# Fitting a minibinder to a YdhG-like domain

How can a small helical protein cover aromatic rings while satisfying the charges right beside them? That was the problem posed by this site on a bacterial YdhG-like domain-containing protein, where tyrosine and phenylalanine lay among lysine, arginine, glutamate and histidine.

The target: MTASRIQAFLDDLRDRHADHFAIVSRLREIVLQSGPEVSEEIKYGGILFSSRAAFCGVFSYAGHVTLELSGGASLPDRHGVLQGQGTLRRHIKLFAVTDIEDRHVAEYVGLARQSADA

The starting binder, 68 residues long: DVRARSPLEYEDEFYERLKAGDPEGALQALINFARVRALAAGAGNRIIFDEDLLEPLAAYREFLRRRQ

Structure prediction before any mutation:
């Protein structure tokens, strides 16, 4: 089941990189709370989240966690934190749990979900 | 530089560069796609050879065939 694969991924991350486990766990909470019926799956080594369409993903690397926003290029970037150069996607790099509030992640996640549902 | 992209961004770049007629840039994006998703999965430098990699490889081969 998808939930058991997510838990296995999170358990492995906790063992490999406890700081990134904390960041990924908080991001997952924020994304799942961004709207009703948000689903999640393991793909590409991370967690991809969908509502009517996939709208974001979370990927843990050696030095940081990347939050990908699938429609990020079309979102208003009021705080100047969106990175990337493609026509569709943007990302936010996170180095500690406190970056999640400091870089306004919940705002961008909400915008990305609403865009995917439009 | 901490602008490391998600695997999805490299995958998008791959198809965009093929569409633009830039197969060398597309190949580099595909290499980066394979690398970063392996790192994110905790596989280190071991490339995960699955359907998600086979599909863009098939697209690359088709692009090269059409140009010849």
């Amino acid at each position: 089941m998808t939930a058991s694969r997510i838990q296995a991924f999170l358990d492995d991350l906790r063992d490999r990189h406890a700081d990134h486990f904390a960041i990924v766990s908080r991001l997952r909470e924020i994304v799942l709370q961004s709207g009703p019926e948000v689903s999640e799956e393991i793909k590409y080594g991370g967690i991809l989240f969908s509502s009517r369409a996939a709208f974001c993903g979370v990927f843990s690397y050696a030095g940081h966690v990347t939050l990908e926003l699938s429609g990020g290029a079309s979102l208003p970037d009021r705080h100047g934190v969106l990175q990337g150069q493609g026509t569709l996607r943007r990302h936010i790099k996170l180095f500690a749990v406190t970056d999640i509030e400091d870089r306004h992640v919940a705002e961008y996640v909400g915008l990305a979900r609403q865009s995917a549902d439009a | 530089d901490v602008r490391a992209r998600s695997p999805l961004e490299y995958e998008d770049e791959f198809y965009e560069r093929l569409k633009a007629g830039d197969p060398e840039g597309a190949l580099q994006a595909l290499i980066n796609f394979a690398r970063v998703r392996a790192l994110a999965a905790g596989a280190g430098n071991r490339i995960i050879f699955d359907e998600d990699l086979l599909e863009p490889l098939a697209a690359y081969r088709e692009f090269l065939r059409r140009r010849q």

All structures and changes in binding were computed predictions, not laboratory measurements. Each step mutated the best binder so far, the parent sequence, and was compared with it.

## Ser6 to threonine

Threonine in place of Ser6 was predicted to weaken binding sharply. This loop serine had rested against the target's Phe59 and Glu68, and the variant could not be placed reliably. Perhaps the extra methyl group lacked room.

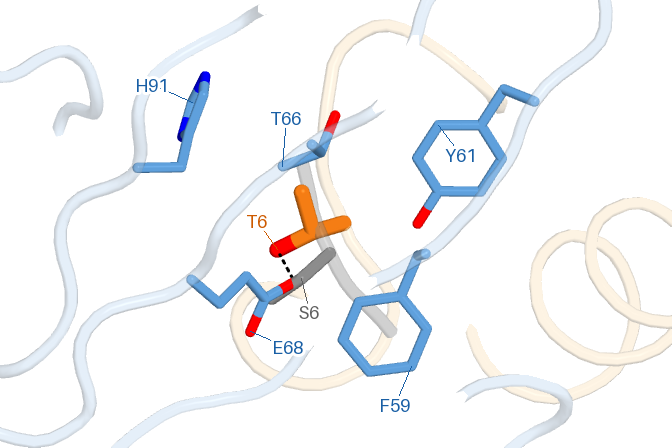
Threonine in place of Ser6 near target Phe59 and Glu68, with the old side chain gray, the new one orange and target residues blue. These views use one predicted model apiece and draw its polar contacts as dashes; the description keeps to bonds found in a majority of the models.

## Arg3 to histidine, Asp52 to glutamate

With histidine in place of Arg3 and glutamate in place of Asp52, predicted affinity increased, and both were kept. Loop residue Arg3 had lacked a steady partner, whereas histidine grazed target His64. In the third helix, Glu52 preserved contact with target Tyr44, hydrogen-bonded to its backbone and reached neighboring Lys43. Its extra length may have helped, though neither mutation was tested alone.

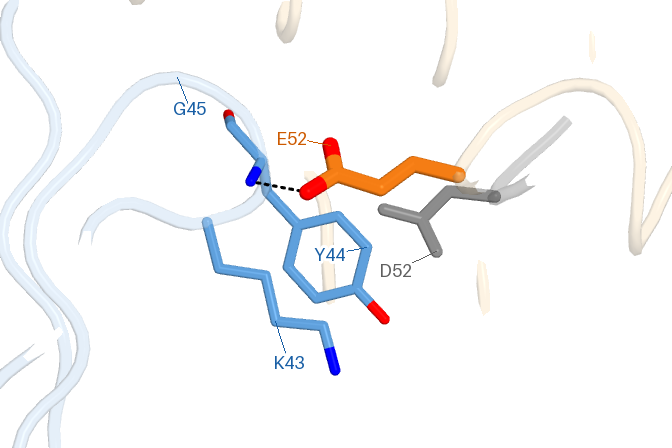
Glutamate in place of Asp52, beside target Lys43 and Tyr44.

## Asp1 to isoleucine, Leu8 to lysine

Isoleucine in place of Asp1 and lysine in place of Leu8 brought a large predicted loss. Asp1 had formed a salt bridge with target Lys93, while Leu8, in the first helix, had nestled among the target's Tyr44, Phe59, Glu68 and Arg89. No dependable complex emerged, possibly because burying a charge is costly.

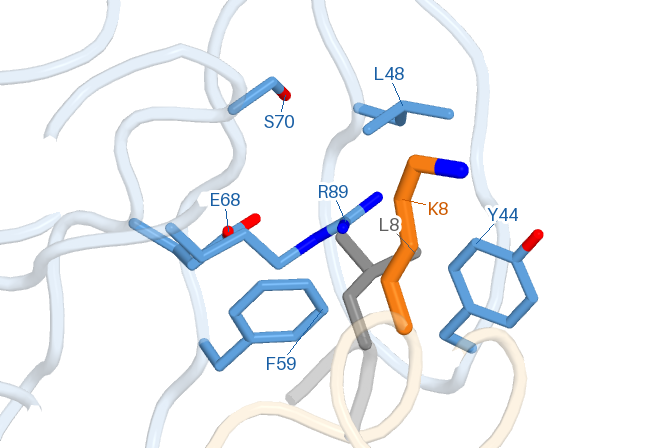
Lysine in place of Leu8, with target Tyr44, Phe59 and Arg89.

## Asp12 to lysine, Glu52 to valine

The binder with lysine in place of Asp12 and valine in place of Glu52 was predicted to bind far more weakly. The first helix lost its salt bridge to target Arg89, and position 52 its hydrogen bond to target Tyr44. The binder repositioned, bringing Val52 against target Arg89 and Lys12 marginally to target Gln85. Charge repulsion may have contributed.

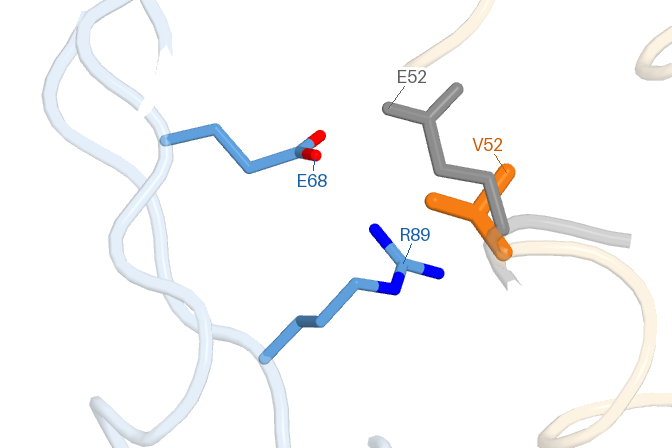
Valine in place of Glu52 near target Glu68 and Arg89, with the old binder overlaid on the new pose.

## Leu8 to glutamate

Predicted affinity decreased steeply with glutamate in place of Leu8. In a rearranged complex, glutamate left leucine's aromatic neighbors and hydrogen-bonded to target His64 and Thr66, suggesting that the original niche preferred a nonpolar occupant.

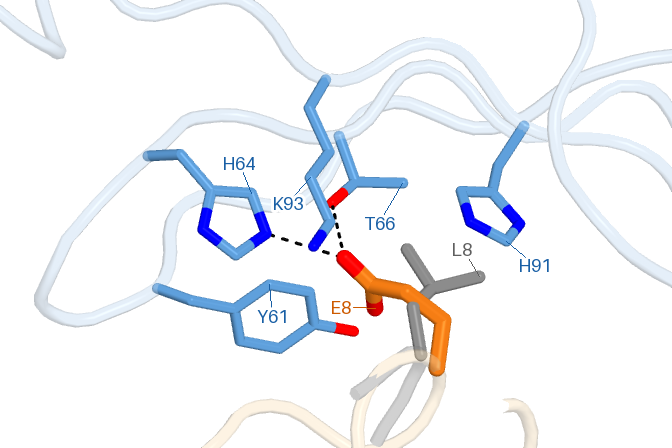
Glutamate in place of Leu8 near target His64 and Thr66, with the old binder overlaid on the new pose.

## Arg5 to threonine, Glu52 to asparagine

Threonine in place of Arg5, with asparagine in place of Glu52, was predicted to weaken binding. Loop position 5 lost its backbone hydrogen bond to target Tyr61. Asn52 still touched target Lys43 and Tyr44, but without the hydrogen bond, and binder Glu9 no longer leaned on target His91. Either mutation could have been responsible.

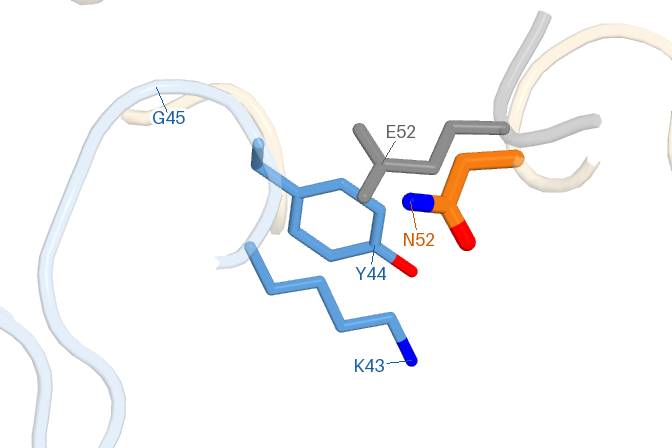
Asparagine in place of Glu52, beside target Lys43 and Tyr44.

## Ala40 to methionine

A large predicted loss followed from methionine in place of Ala40. This second-helix alanine had sat against target Gly45, Phe59 and Tyr61, probably too closely to admit a long side chain. The variant's placement was uncertain.

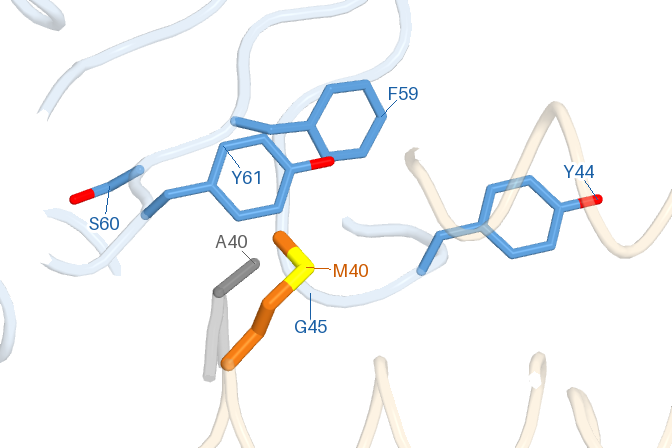
Methionine in place of Ala40, with target Gly45, Phe59 and Tyr61.

## Ala4 to aspartate, Arg5 to lysine

Aspartate in place of Ala4 and lysine in place of Arg5 left predicted affinity about level, so neither was kept. Asp4 formed a salt bridge with target Lys93, and binder His3 and Leu39 settled against target Tyr61. However, the loop's backbone hydrogen bonds to target Thr66 and Tyr61 disappeared, so gains and losses may have cancelled.

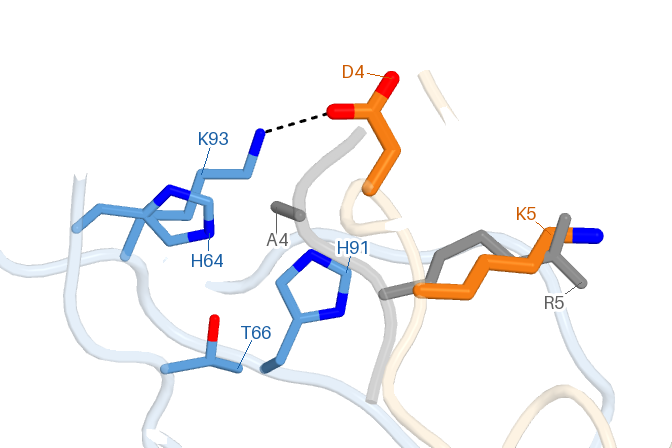
Aspartate in place of Ala4 and lysine in place of Arg5, with target Thr66 and Lys93.

## His3 to phenylalanine, Ala4 to aspartate

Phenylalanine in place of His3 and aspartate in place of Ala4 were predicted to strengthen binding, and both entered the parent sequence. Where histidine had only brushed target His64, Phe3 made a backbone hydrogen bond to it and lay against target Tyr61. Asp4 traded alanine's backbone bond to target Thr66 for one to His91, and paired with Lys93. Aromatic contact and charge pairing may both have helped.

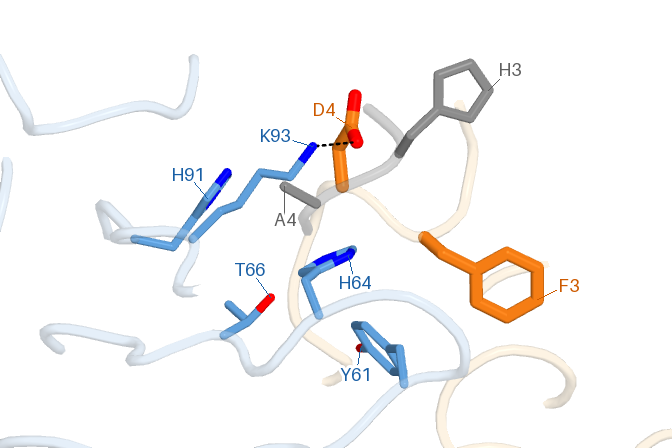
Phenylalanine in place of His3 and aspartate in place of Ala4, with target Tyr61, His64 and Lys93.

## Leu8 to histidine, Asp12 to asparagine

With histidine in place of Leu8 and asparagine in place of Asp12, predicted affinity decreased greatly, and no trustworthy arrangement was found. This step replaced the nonpolar side chain beside target Phe59 and removed the charge facing target Arg89; either could have mattered.

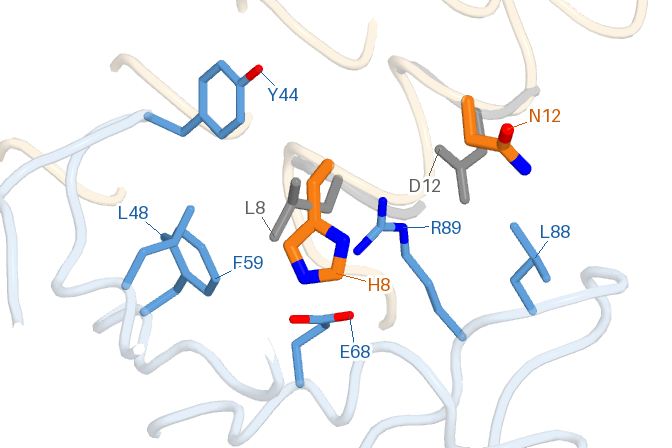
Histidine in place of Leu8 and asparagine in place of Asp12, overlaid on the earlier pose near target Phe59 and Arg89.

## Leu39 to tyrosine

With tyrosine in place of Leu39, the design was predicted to bind more tightly and became the parent sequence. This second-helix position shifted its contact from target Tyr61 to Ala62. The larger ring may have covered that loop better.

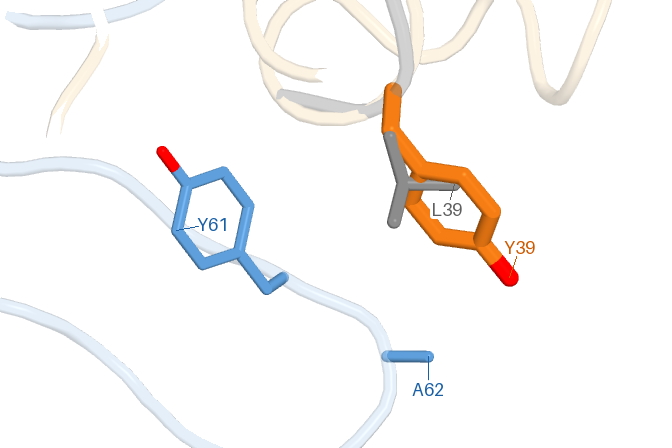
Tyrosine in place of Leu39, beside target Tyr61 and Ala62.

## Glu16 to methionine

Methionine in place of Glu16 made little predicted difference and was set aside. This first-helix glutamate had only skimmed target Thr87, and methionine found no lasting partner, suggesting a peripheral position.

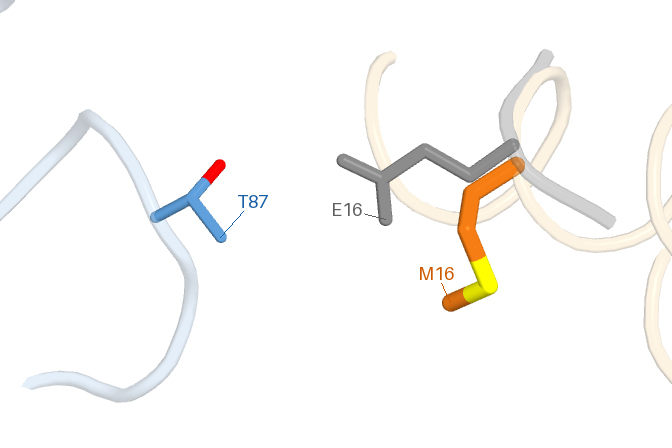
Methionine in place of Glu16, with target Thr87.

## Leu8 to phenylalanine, Glu16 to arginine

Phenylalanine in place of Leu8 and arginine in place of Glu16 produced a large predicted loss, with no well-defined complex. Leucine's niche, which by now included target Leu48, may have been too small for a ring, although arginine's charge could also have hurt.

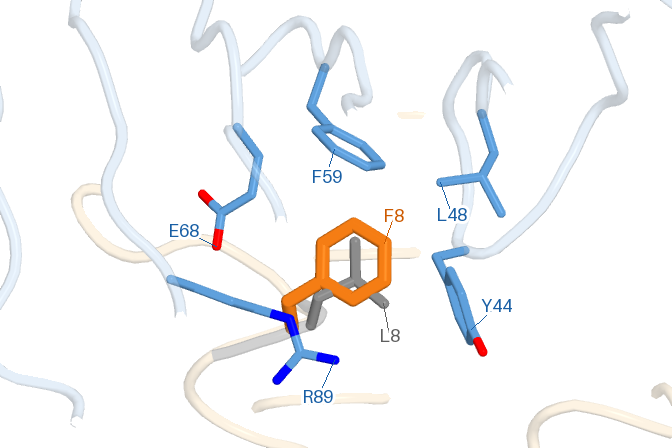
Phenylalanine in place of Leu8, among target Tyr44, Leu48 and Phe59.

## Glu9 to asparagine, Ala40 to glutamine

Asparagine in place of Glu9 and glutamine in place of Ala40 were predicted to weaken binding severely, leaving the binder's position unresolved. Glu9, in the first helix, had touched target Arg89 and hydrogen-bonded to His91. Disturbing those contacts, or crowding position 40, could explain the result.

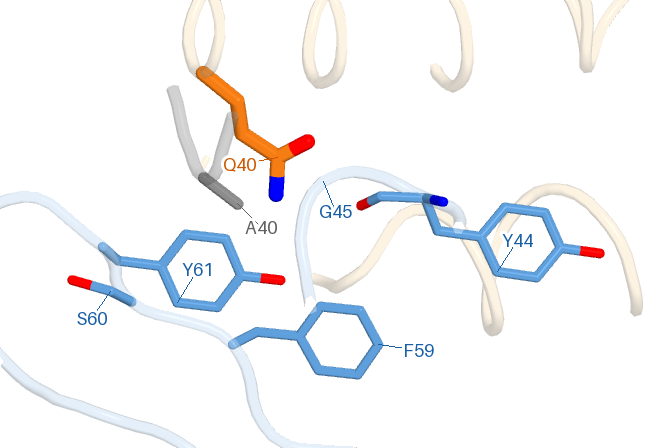
Glutamine in place of Ala40, with target Gly45, Phe59 and Tyr61.

## Phe3 to arginine, Glu52 to threonine

Predicted affinity decreased sharply with arginine in place of Phe3 and threonine in place of Glu52. The old residues had met target Tyr61 and Tyr44, respectively, but without a reliable structure the cause stayed unclear.

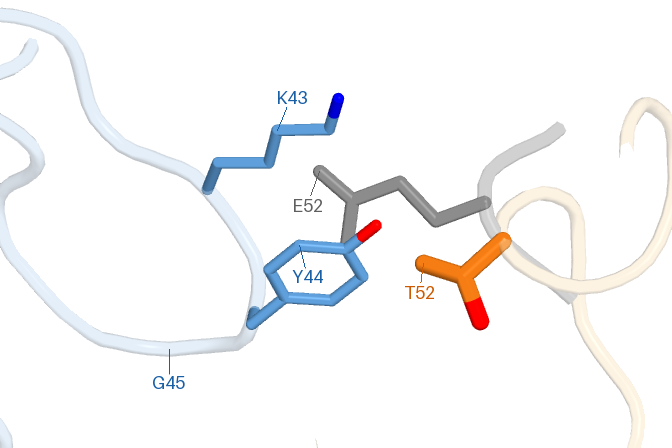
Threonine in place of Glu52, beside target Lys43 and Tyr44.

## Phe3 to arginine

Arginine in place of Phe3 caused a large predicted loss by itself. It retained the contacts with target Tyr61 and His64, while binder Arg5 lost its backbone hydrogen bond to that tyrosine. That bond had vanished earlier without a net cost, so the contacts did not fully explain the drop.

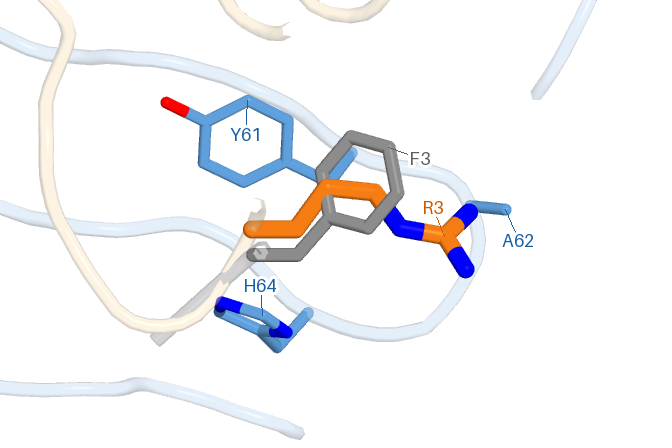
Arginine in place of Phe3, with target Tyr61 and His64.

## What the predictions favored

The best design, predicted to bind far more tightly than the start, carried Phe3, Asp4, Tyr39 and Glu52: DVFDRSPLEYEDEFYERLKAGDPEGALQALINFARVRAYAAGAGNRIIFDEELLEPLAAYREFLRRRQ

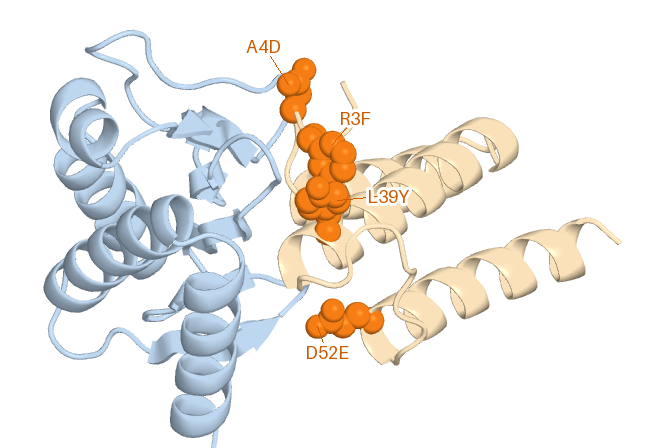
The whole final complex, with the target pale blue, the binder pale orange and side chains that differ from the start as orange spheres.

The predictions favored compact binder side chains against the target's Phe59: serine at 6, leucine at 8 and alanine at 40. Binder Pro7, Glu11, Phe33 and Arg37 also met target Tyr44, but were never varied. Around this center, aromatic rings were preferred at binder positions 3 and 39, facing target Tyr61 and Ala62.

Acidic binder residues completed the interface, though their support came only from paired mutations: Asp4 faced target Lys93, Glu9 target His91, Asp12 target Arg89, and Glu52 the backbone of target Tyr44. The predictions favored keeping those acids, and avoiding added bulk at 6 and 40, charge at 8 and arginine at 3.